The target is a response regulator receiver from Zunongwangia: MPKTFHTYIIDDDPVFIFGLKFLLNMENFAQQIKTFANGEEAIAELQKNKKLPEIIFLDLNMPVMDGWEFLDWFVLQEKLAPIAIYVTSSSIDPRDLDRVKKYGAKIRGYLYKPLHKEQIDNIRKDVEE

The starting binder is a nanobody: QVQLVESGGGLVQAGGSLRLSCAASGATSSVNIYTWFRQAPGKEREFVAAVNWIGGRTTYLPSVKGRFTISRDNAKNTVYLQMSSLKPEDTAVYYCGGLSGYVNFRKGSGYYWGQGTQVTVSS

The two are predicted to dock like this:
């Protein structure tokens, strides 16, 4: 049976969150899903929980604390290094992808919205390696 | 496994026009965004234009906006760059690029590039 993952979704768009949760459940991807409307909420949870997520889906455009500010914080956290973080974006500007790539090896990949079964299957394969 | 082949480059006088083509083949259903980049001698590769394949949204480098148009022909799996009002500073090798819906940074997959086509604008 394929492994399931403790998963965070950090995104302020409730339509995207609903769609992604539906997809993850249909594909038996997630053991538990926690959702956060901005980076500040996600950081607060990451700092207090002993059980860390295995996978984070991170949107870049959010109020209060956006995905860029979250990434700036995230890459400095040694204990969070095992987390597979994937940036999700609806931006068609490839320079956004190039900017994310400059964060280096701490970021696993970049996903172009909307997300589909194929991307979830590929992430599962890549994380299980 | 996506192959991208550019064509349509050449020599043109300033103020003239060219249309570049980028024919895509292979597993093209995985490509969400097609791009044009250019590289002039001694300079870094520069973003020119992008189009979202399904939705058709576009974005452009500010210096070419209004002069260049990116478009697609879904039936031919081909992306075009219509260039008009060409200037000598547009002289470069133009590269077609493709981005899949999942770019894996560790494996380096999900990026595709063509071999490029030379555009030379004489004064």
């Amino acid at each position: 049976m394929p492994k399931t993952f403790h998963t965070y979704i950090i995104d302020d768009d409730p339509v995207f969150i609903f769609g992604l949760k539906f997809l993850l459940n249909m594909e038996n991807f997630a053991q538990q899903i926690k959702t956060f409307a901005n980076g500040e909420e996600a950081i607060a949870e990451l700092q207090k929980n002993k059980k860390l997520p295995e996978i984070i889906f991170l949107d870049l455009n959010m109020p209060v604390m956006d995905g860029w500010e979250f990434l700036d914080w995230f890459v400095l956290q040694e204990k969070l290094a095992p987390i597979a973080i994937y940036v999700t974006s609806s931006s068609i500007d490839p320079r956004d992808l190039d900017r994310v790539k400059k964060y280096g090896a701490k970021i696993r990949g970049y996903l172009y919205k909307p997300l589909h079964k194929e991307q979830i299957d590929n992430i599962r394969k890549d994380v299980e390696e | 496994q996506v192959q991208l082949v550019e064509s349509g480059g050449g020599l043109v006088q300033a103020g003239g026009s060219l249309r570049l083509s980028c024919a895509a083949s292979g597993a093209t259903s995985s490509v969400n965004i097609y791009t044009w980049f250019r590289q002039a001698p001694g300079k870094e590769r520069e973003f020119v234009a992008a189009v979202n394949w399904i939705g058709g949204r576009t974005t452009y480098l500010p210096s070419v906006k209004g002069r260049f148009t990116i478009s697609r022909d879904n039936a031919k799996n081909t992306v075009y760059l219509q260039m008009s009002s060409l200037k000598p500073e547009d002289t470069a090798v133009y590269y077609c690029g493709g981005l899949s819906g999942y770019v894996n940074f560790r494996k380096g997959s999900g990026y595709y590039w063509g071999q490029g086509t030379q555009v030379t604008v004489s004064s």

Residues are numbered sequentially along each chain, not by an antibody scheme. The binder's CDR1, CDR2 and two framework phenylalanines gather around target Ile92 and Pro94. Its CDR3 pairs backbone to backbone with the target's strand around Tyr110 and reaches helices bearing Leu97, Asp98 and Asp126. All structures and binding effects here come from computation rather than measurement.

## Mutant 1: L99M, Y102K, F105I

All three swaps lie in CDR3. Leu99 touches target Pro94 and Leu97. Tyr102 lies against target Tyr86, Leu111, Asn122 and Ile123 and hydrogen-bonds to Asp126. Phe105 nestles among target Leu97, Val100, Lys101 and residues 107 to 110.

The mutant is predicted to bind far worse, and no reliable complex emerges. Losing two well-packed rings is a plausible cause, though the swaps cannot be separated.

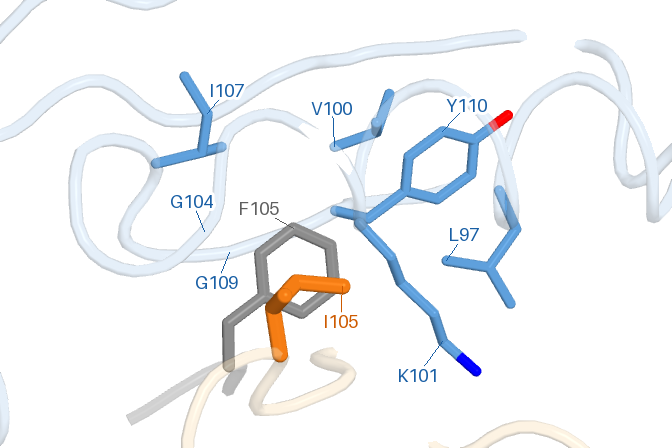
F105I beside target Leu97, Val100 and Tyr110, with the old side chain gray, the new one orange and target residues blue. Each close-up shows one of several predicted models, with close polar atoms joined by dashes; the text goes by what most predictions agree on, which may be fewer bonds.

## Mutant 2: G101S

In CDR3, Gly101 hydrogen-bonds through its backbone to target Gln119 and the backbone of Tyr112.

Predicted binding is about the same. Serine keeps both bonds, as backbone contacts allow, although binder Arg106 loses one to target Ala105. The starting design remains the running best.

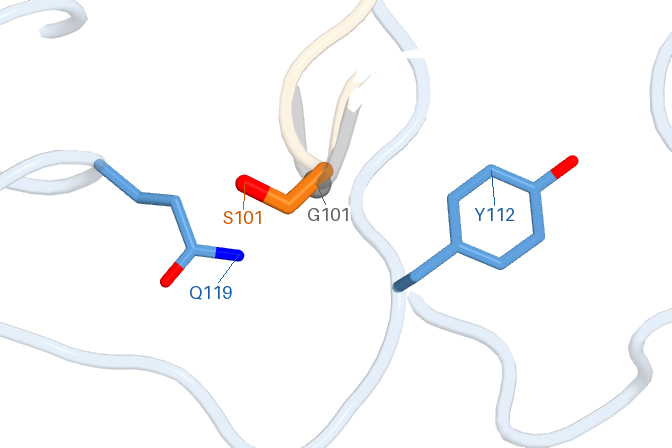
G101S with target Tyr112 and Gln119.

## Mutant 3: I33V, T59D, F105L

Ile33 in CDR1 contacts target Ile92 and Tyr112, Thr59 in CDR2 contacts target Ile92 and Asp93, and Phe105 fills its CDR3 pocket.

This is expected to be a much weaker binder, with no dependable placement on the target. Two hydrophobic side chains shrink and an acid arrives near target Asp93; any of these could be responsible.

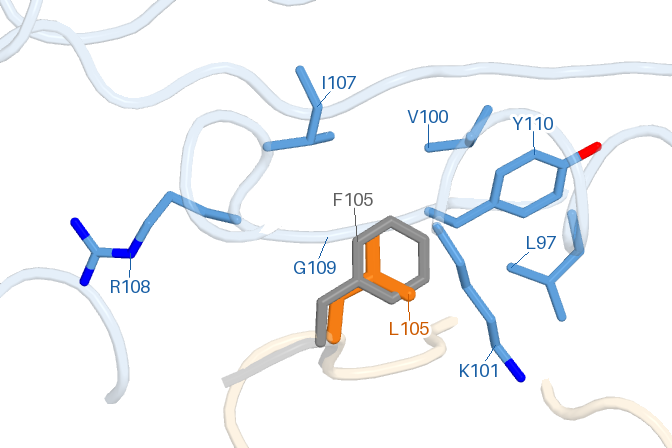
F105L with target Leu97, Val100, Lys101 and Tyr110.

## Mutant 4: N32F, A50G, N52G

Asn32 in CDR1 has no lasting target contact. In CDR2, Ala50 grazes target Ile92 and Pro94, while Asn52 rests on Ile92.

The prediction is essentially unchanged, and the swaps are dropped. Phe32 gains contact with target Tyr112, while both glycines only brush Ile92. A gain and a loss may cancel, or neither may matter much.

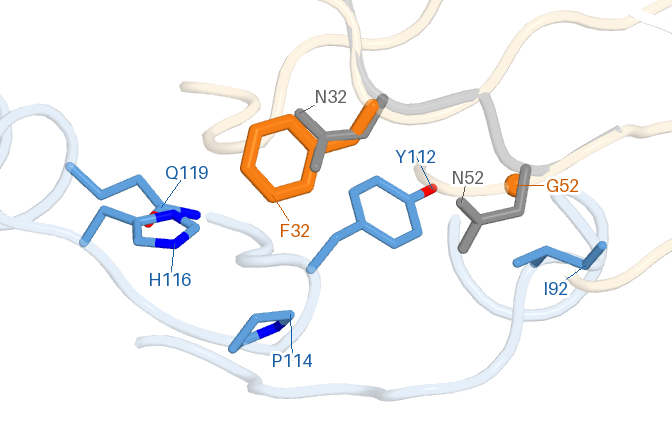
N32F and N52G near target Ile92 and Tyr112.

## Mutant 5: Y102F

This swap removes the hydroxyl of Tyr102, the binder's hydrogen-bond donor to target Asp126.

The mutant is expected to bind about as well, so the running best stands. The ring stays against target Tyr86, Leu111 and Asn122, and binder Arg106 replaces Lys107 in a salt bridge to target Asp126. The hydroxyl appears dispensable.

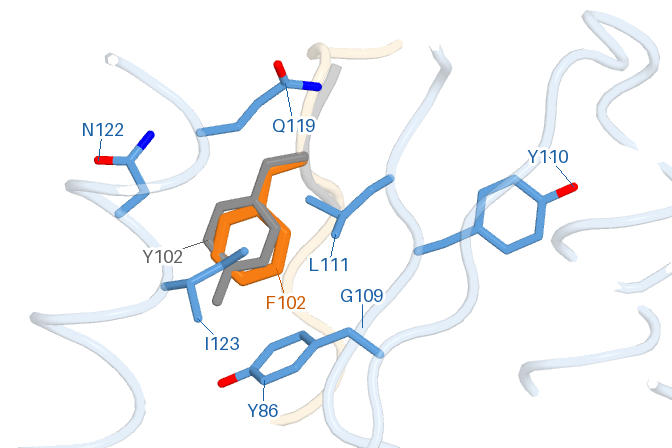
Y102F among target Tyr86, Leu111, Asn122 and Ile123.

## Mutant 6: Y111R

Tyr111 in CDR3 leans on target Leu97 and hydrogen-bonds to Asp98.

With arginine here, the design is predicted to bind far better and becomes the running best. Arg111 forms a salt bridge with target Asp98. Pairing opposite charges probably outweighs the lost packing, both at this position and between binder Leu99 and target Pro94.

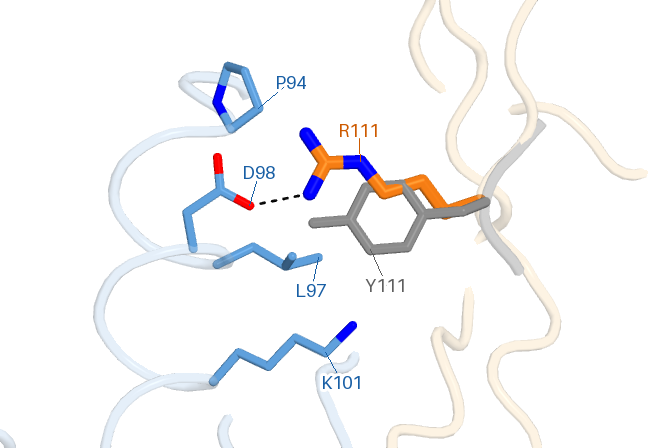
Y111R with target Leu97 and Asp98.

## Mutant 7: L99T, V103I

In the running best, Leu99 touches target Tyr112. Val103, also in CDR3, contacts target Leu97 and pairs with the backbone of Tyr110.

A much weaker binder is expected. Yet both positions keep their contacts, Ile103 adds packing against target Tyr110, and binder Arg106 gains salt bridges. Binder Tyr102 loses its bond to target Asp126, but the contacts do not explain so large a drop.

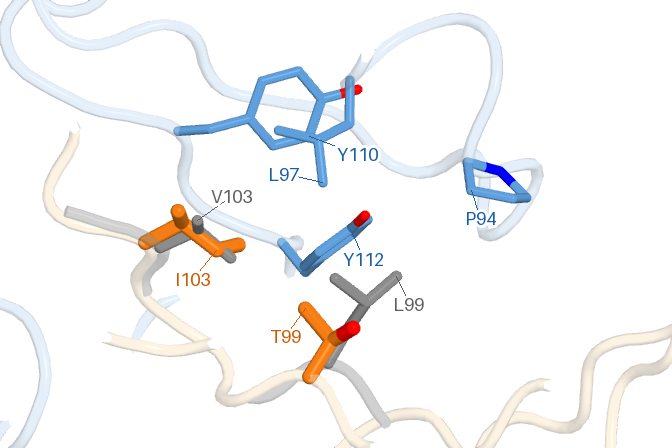
V103I and L99T with target Leu97, Tyr110 and Tyr112.

## Mutant 8: I33R, Y102H

Ile33 sits against target Ile92 and Tyr112, and Tyr102 spans the target surface from Tyr86 and Leu111 to Asp126.

The pair is predicted to bind far worse, leaving no trustworthy complex. A charge at 33 and a smaller, more polar ring at 102 may each suit these partly hydrophobic surfaces poorly.

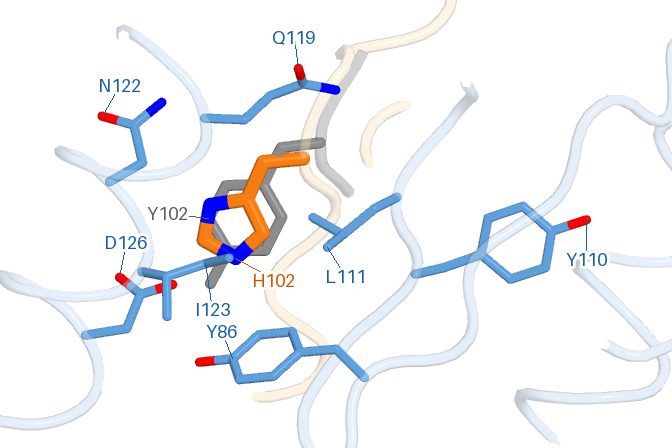
Y102H with target Tyr86, Leu111, Ile123 and Asp126.

## Mutant 9: Y102Q, F105E

These swaps replace the CDR3 rings lying against target Leu111 and Val100, respectively.

Predicted binding is far worse. Gln102 makes only a backbone bond to target Tyr110, Glu105 touches only target Lys101, and binder Gly101 loses both hydrogen bonds. Without the rings, the loop seems to lose its seating.

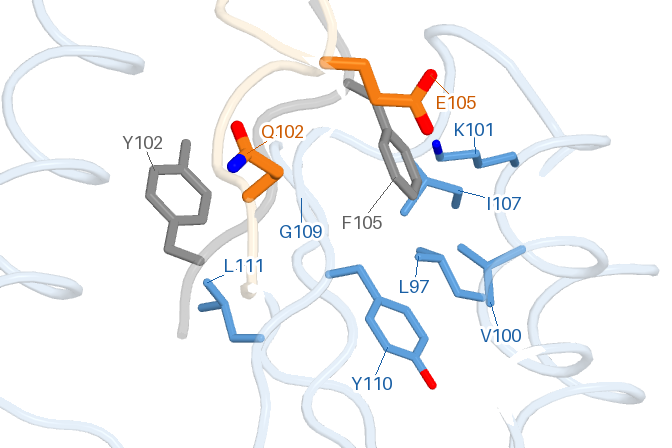
Y102Q and F105E near target Lys101, Tyr110 and Leu111.

## Mutant 10: A50F

Ala50 in CDR2 makes only glancing contact with target Ile92 and Pro94.

This single swap is expected to give a far weaker binder, and no convincing complex forms. A phenyl ring probably cannot fit: light contact need not mean spare room.

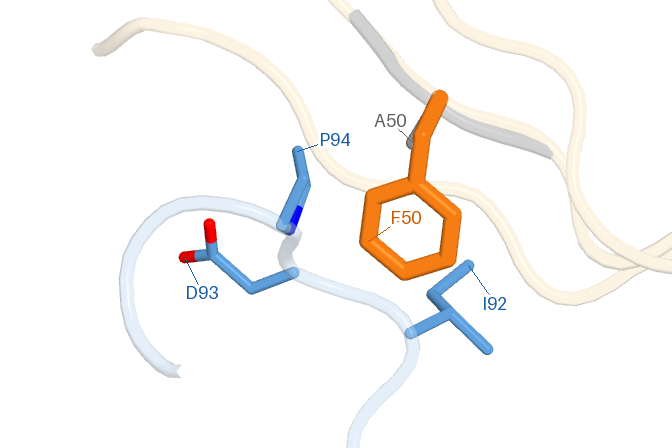
A50F laid onto the earlier design's pose, beside target Ile92, Asp93 and Pro94.

## Mutant 11: G101S, Y102F

Two earlier swaps return together, now alongside Arg111. Gly101 bonds to target Tyr112 and Gln119, and Tyr102 to target Asp126.

The combination is predicted to bind better and becomes the running best. Ser101 keeps the Tyr112 bond and packs against Gln119, Phe102 stays on target Tyr86, Leu111 and Asn122, and binder Arg106 again takes over from Lys107 at Asp126. Each swap alone was neutral in the starting design, so the gain may depend on their pairing or on Arg111.

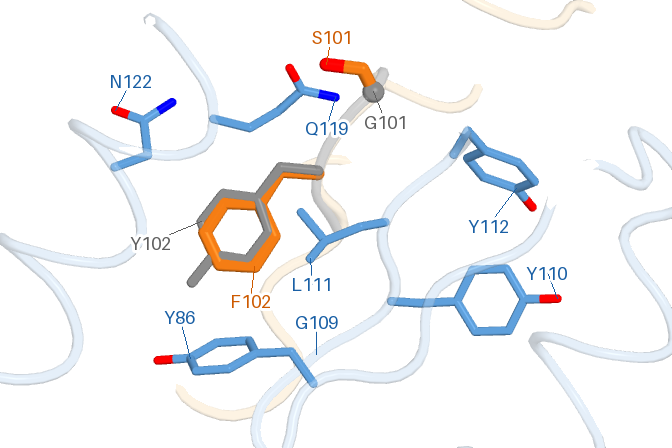
Y102F and G101S with target Tyr86, Leu111, Tyr112 and Gln119.

## Mutant 12: N32F, T35Y, N52Q

In CDR1, Asn32 skims target Tyr112 and Thr35 contacts target Pro94. Asn52 in CDR2 touches target Ile92.

A stronger binder is expected, and all three swaps join the running best. Phe32 lies on Tyr112, Tyr35 on Pro94 and Gln52 on Ile92, while binder Leu99 gains contact with target Leu97. Larger side chains probably cover this patch more fully, though their shares are unknown.

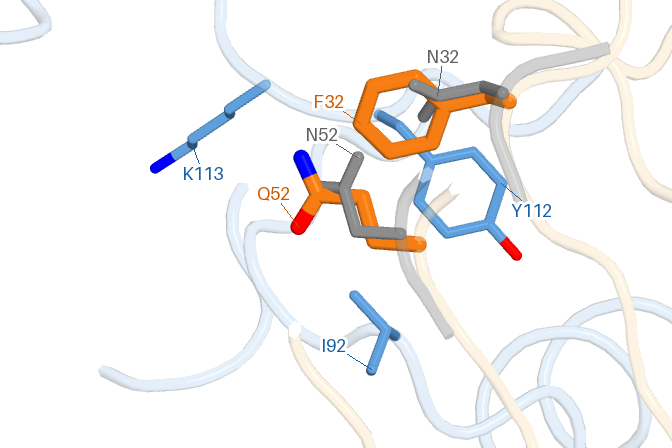
N32F and N52Q with target Ile92 and Tyr112.

## Mutant 13: T58P, R111L

Thr58 in CDR2 just reaches target Ile92, and Arg111 holds the salt bridge to target Asp98.

The mutant is predicted to bind far worse. Leucine at 111 packs against target Leu97 but cannot pair with the acid, a likely cost given mutant 6. Proline may also disturb CDR2, since binder Arg57 loses its contacts with target Ser90 and Ile92.

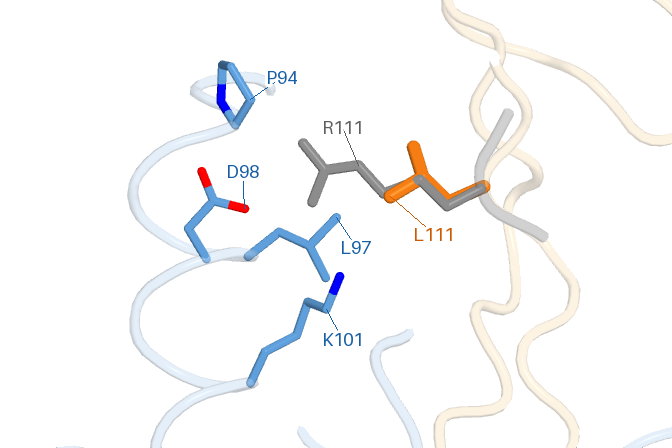
R111L with target Leu97 and Asp98.

## Mutant 14: F32G

Phe32 rests against target Tyr112.

Removing its side chain is expected to make a weaker binder. Gly32 has no consistent target contact, which suggests that the ring's packing is useful, although glycine may also loosen CDR1.

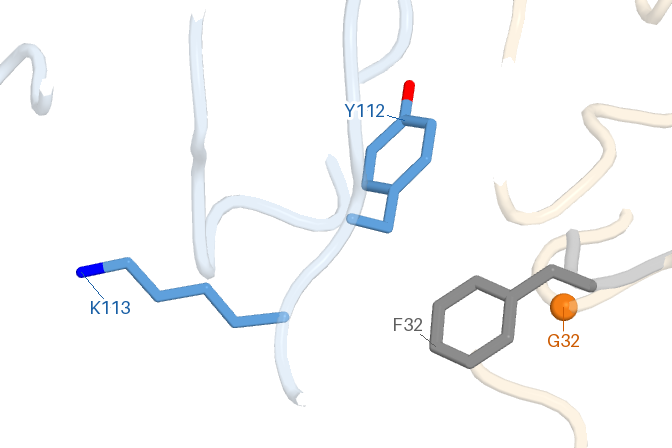
F32G with target Tyr112 and Lys113.

## Mutant 15: F105Q, R106D

Phe105 occupies its pocket and pairs with the backbone of target Arg108. Binder Arg106, though near that positive residue, forms salt bridges with target Asp126 and Glu129.

This mutant is predicted to bind far worse. Gln105 bonds to the backbone of target Gly104 and Ile107 but loses the packing, and Asp106 finds no steady partner. Both an emptied pocket and an acid facing acids could contribute.

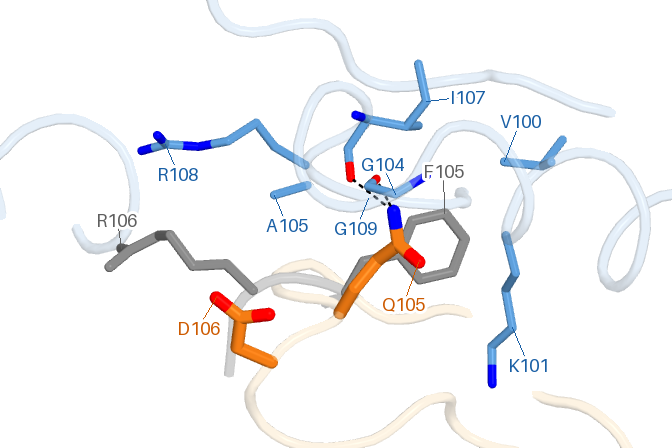
F105Q and R106D near target Val100, Gly104, Ile107 and Arg108.

## The final design

The overall best is mutant 12, carrying N32F, T35Y, N52Q, G101S, Y102F and Y111R. It is predicted to bind far better than the start, with a confidently modelled interface.

Its sequence is: QVQLVESGGGLVQAGGSLRLSCAASGATSSVFIYYWFRQAPGKEREFVAAVQWIGGRTTYLPSVKGRFTISRDNAKNTVYLQMSSLKPEDTAVYYCGGLSSFVNFRKGSGRYWGQGTQVTVSS

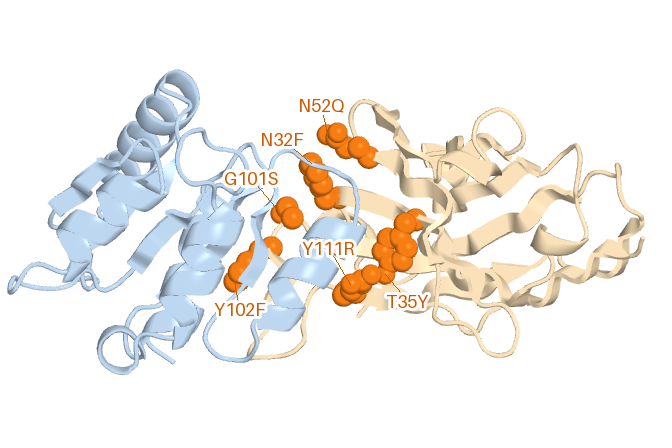
The final complex, with the target pale blue, the binder pale orange and side chains that differ from the start as orange spheres.

The predictions favor a CDR3 that pairs with the target's strand through binder positions 101, 103 and 105 and packs two aromatic rings beside it. Phenylalanine or tyrosine suits 102, against target Tyr86 and Leu111. Phenylalanine suits 105, among target Leu97, Val100 and Tyr110; every mutant replacing it fares far worse in the predictions, though always with other swaps present.

Positive charge is favored opposite the target's acids. Arg111 facing target Asp98 gives the clearest single gain, and binder Arg106 meets target Asp126 and Glu129. Around target Ile92, Pro94 and Tyr112, the predictions favor close packing by binder Phe32, Ile33, Tyr35 and Gln52, with Phe32 the only one tested alone.

The predictions argue against bulk at binder position 50. With less certainty, since the swaps came in groups, they also discourage polar replacements for the CDR3 rings, charge at 33, acids at 59 or 106, proline at 58, and changing Leu99 and Val103 together.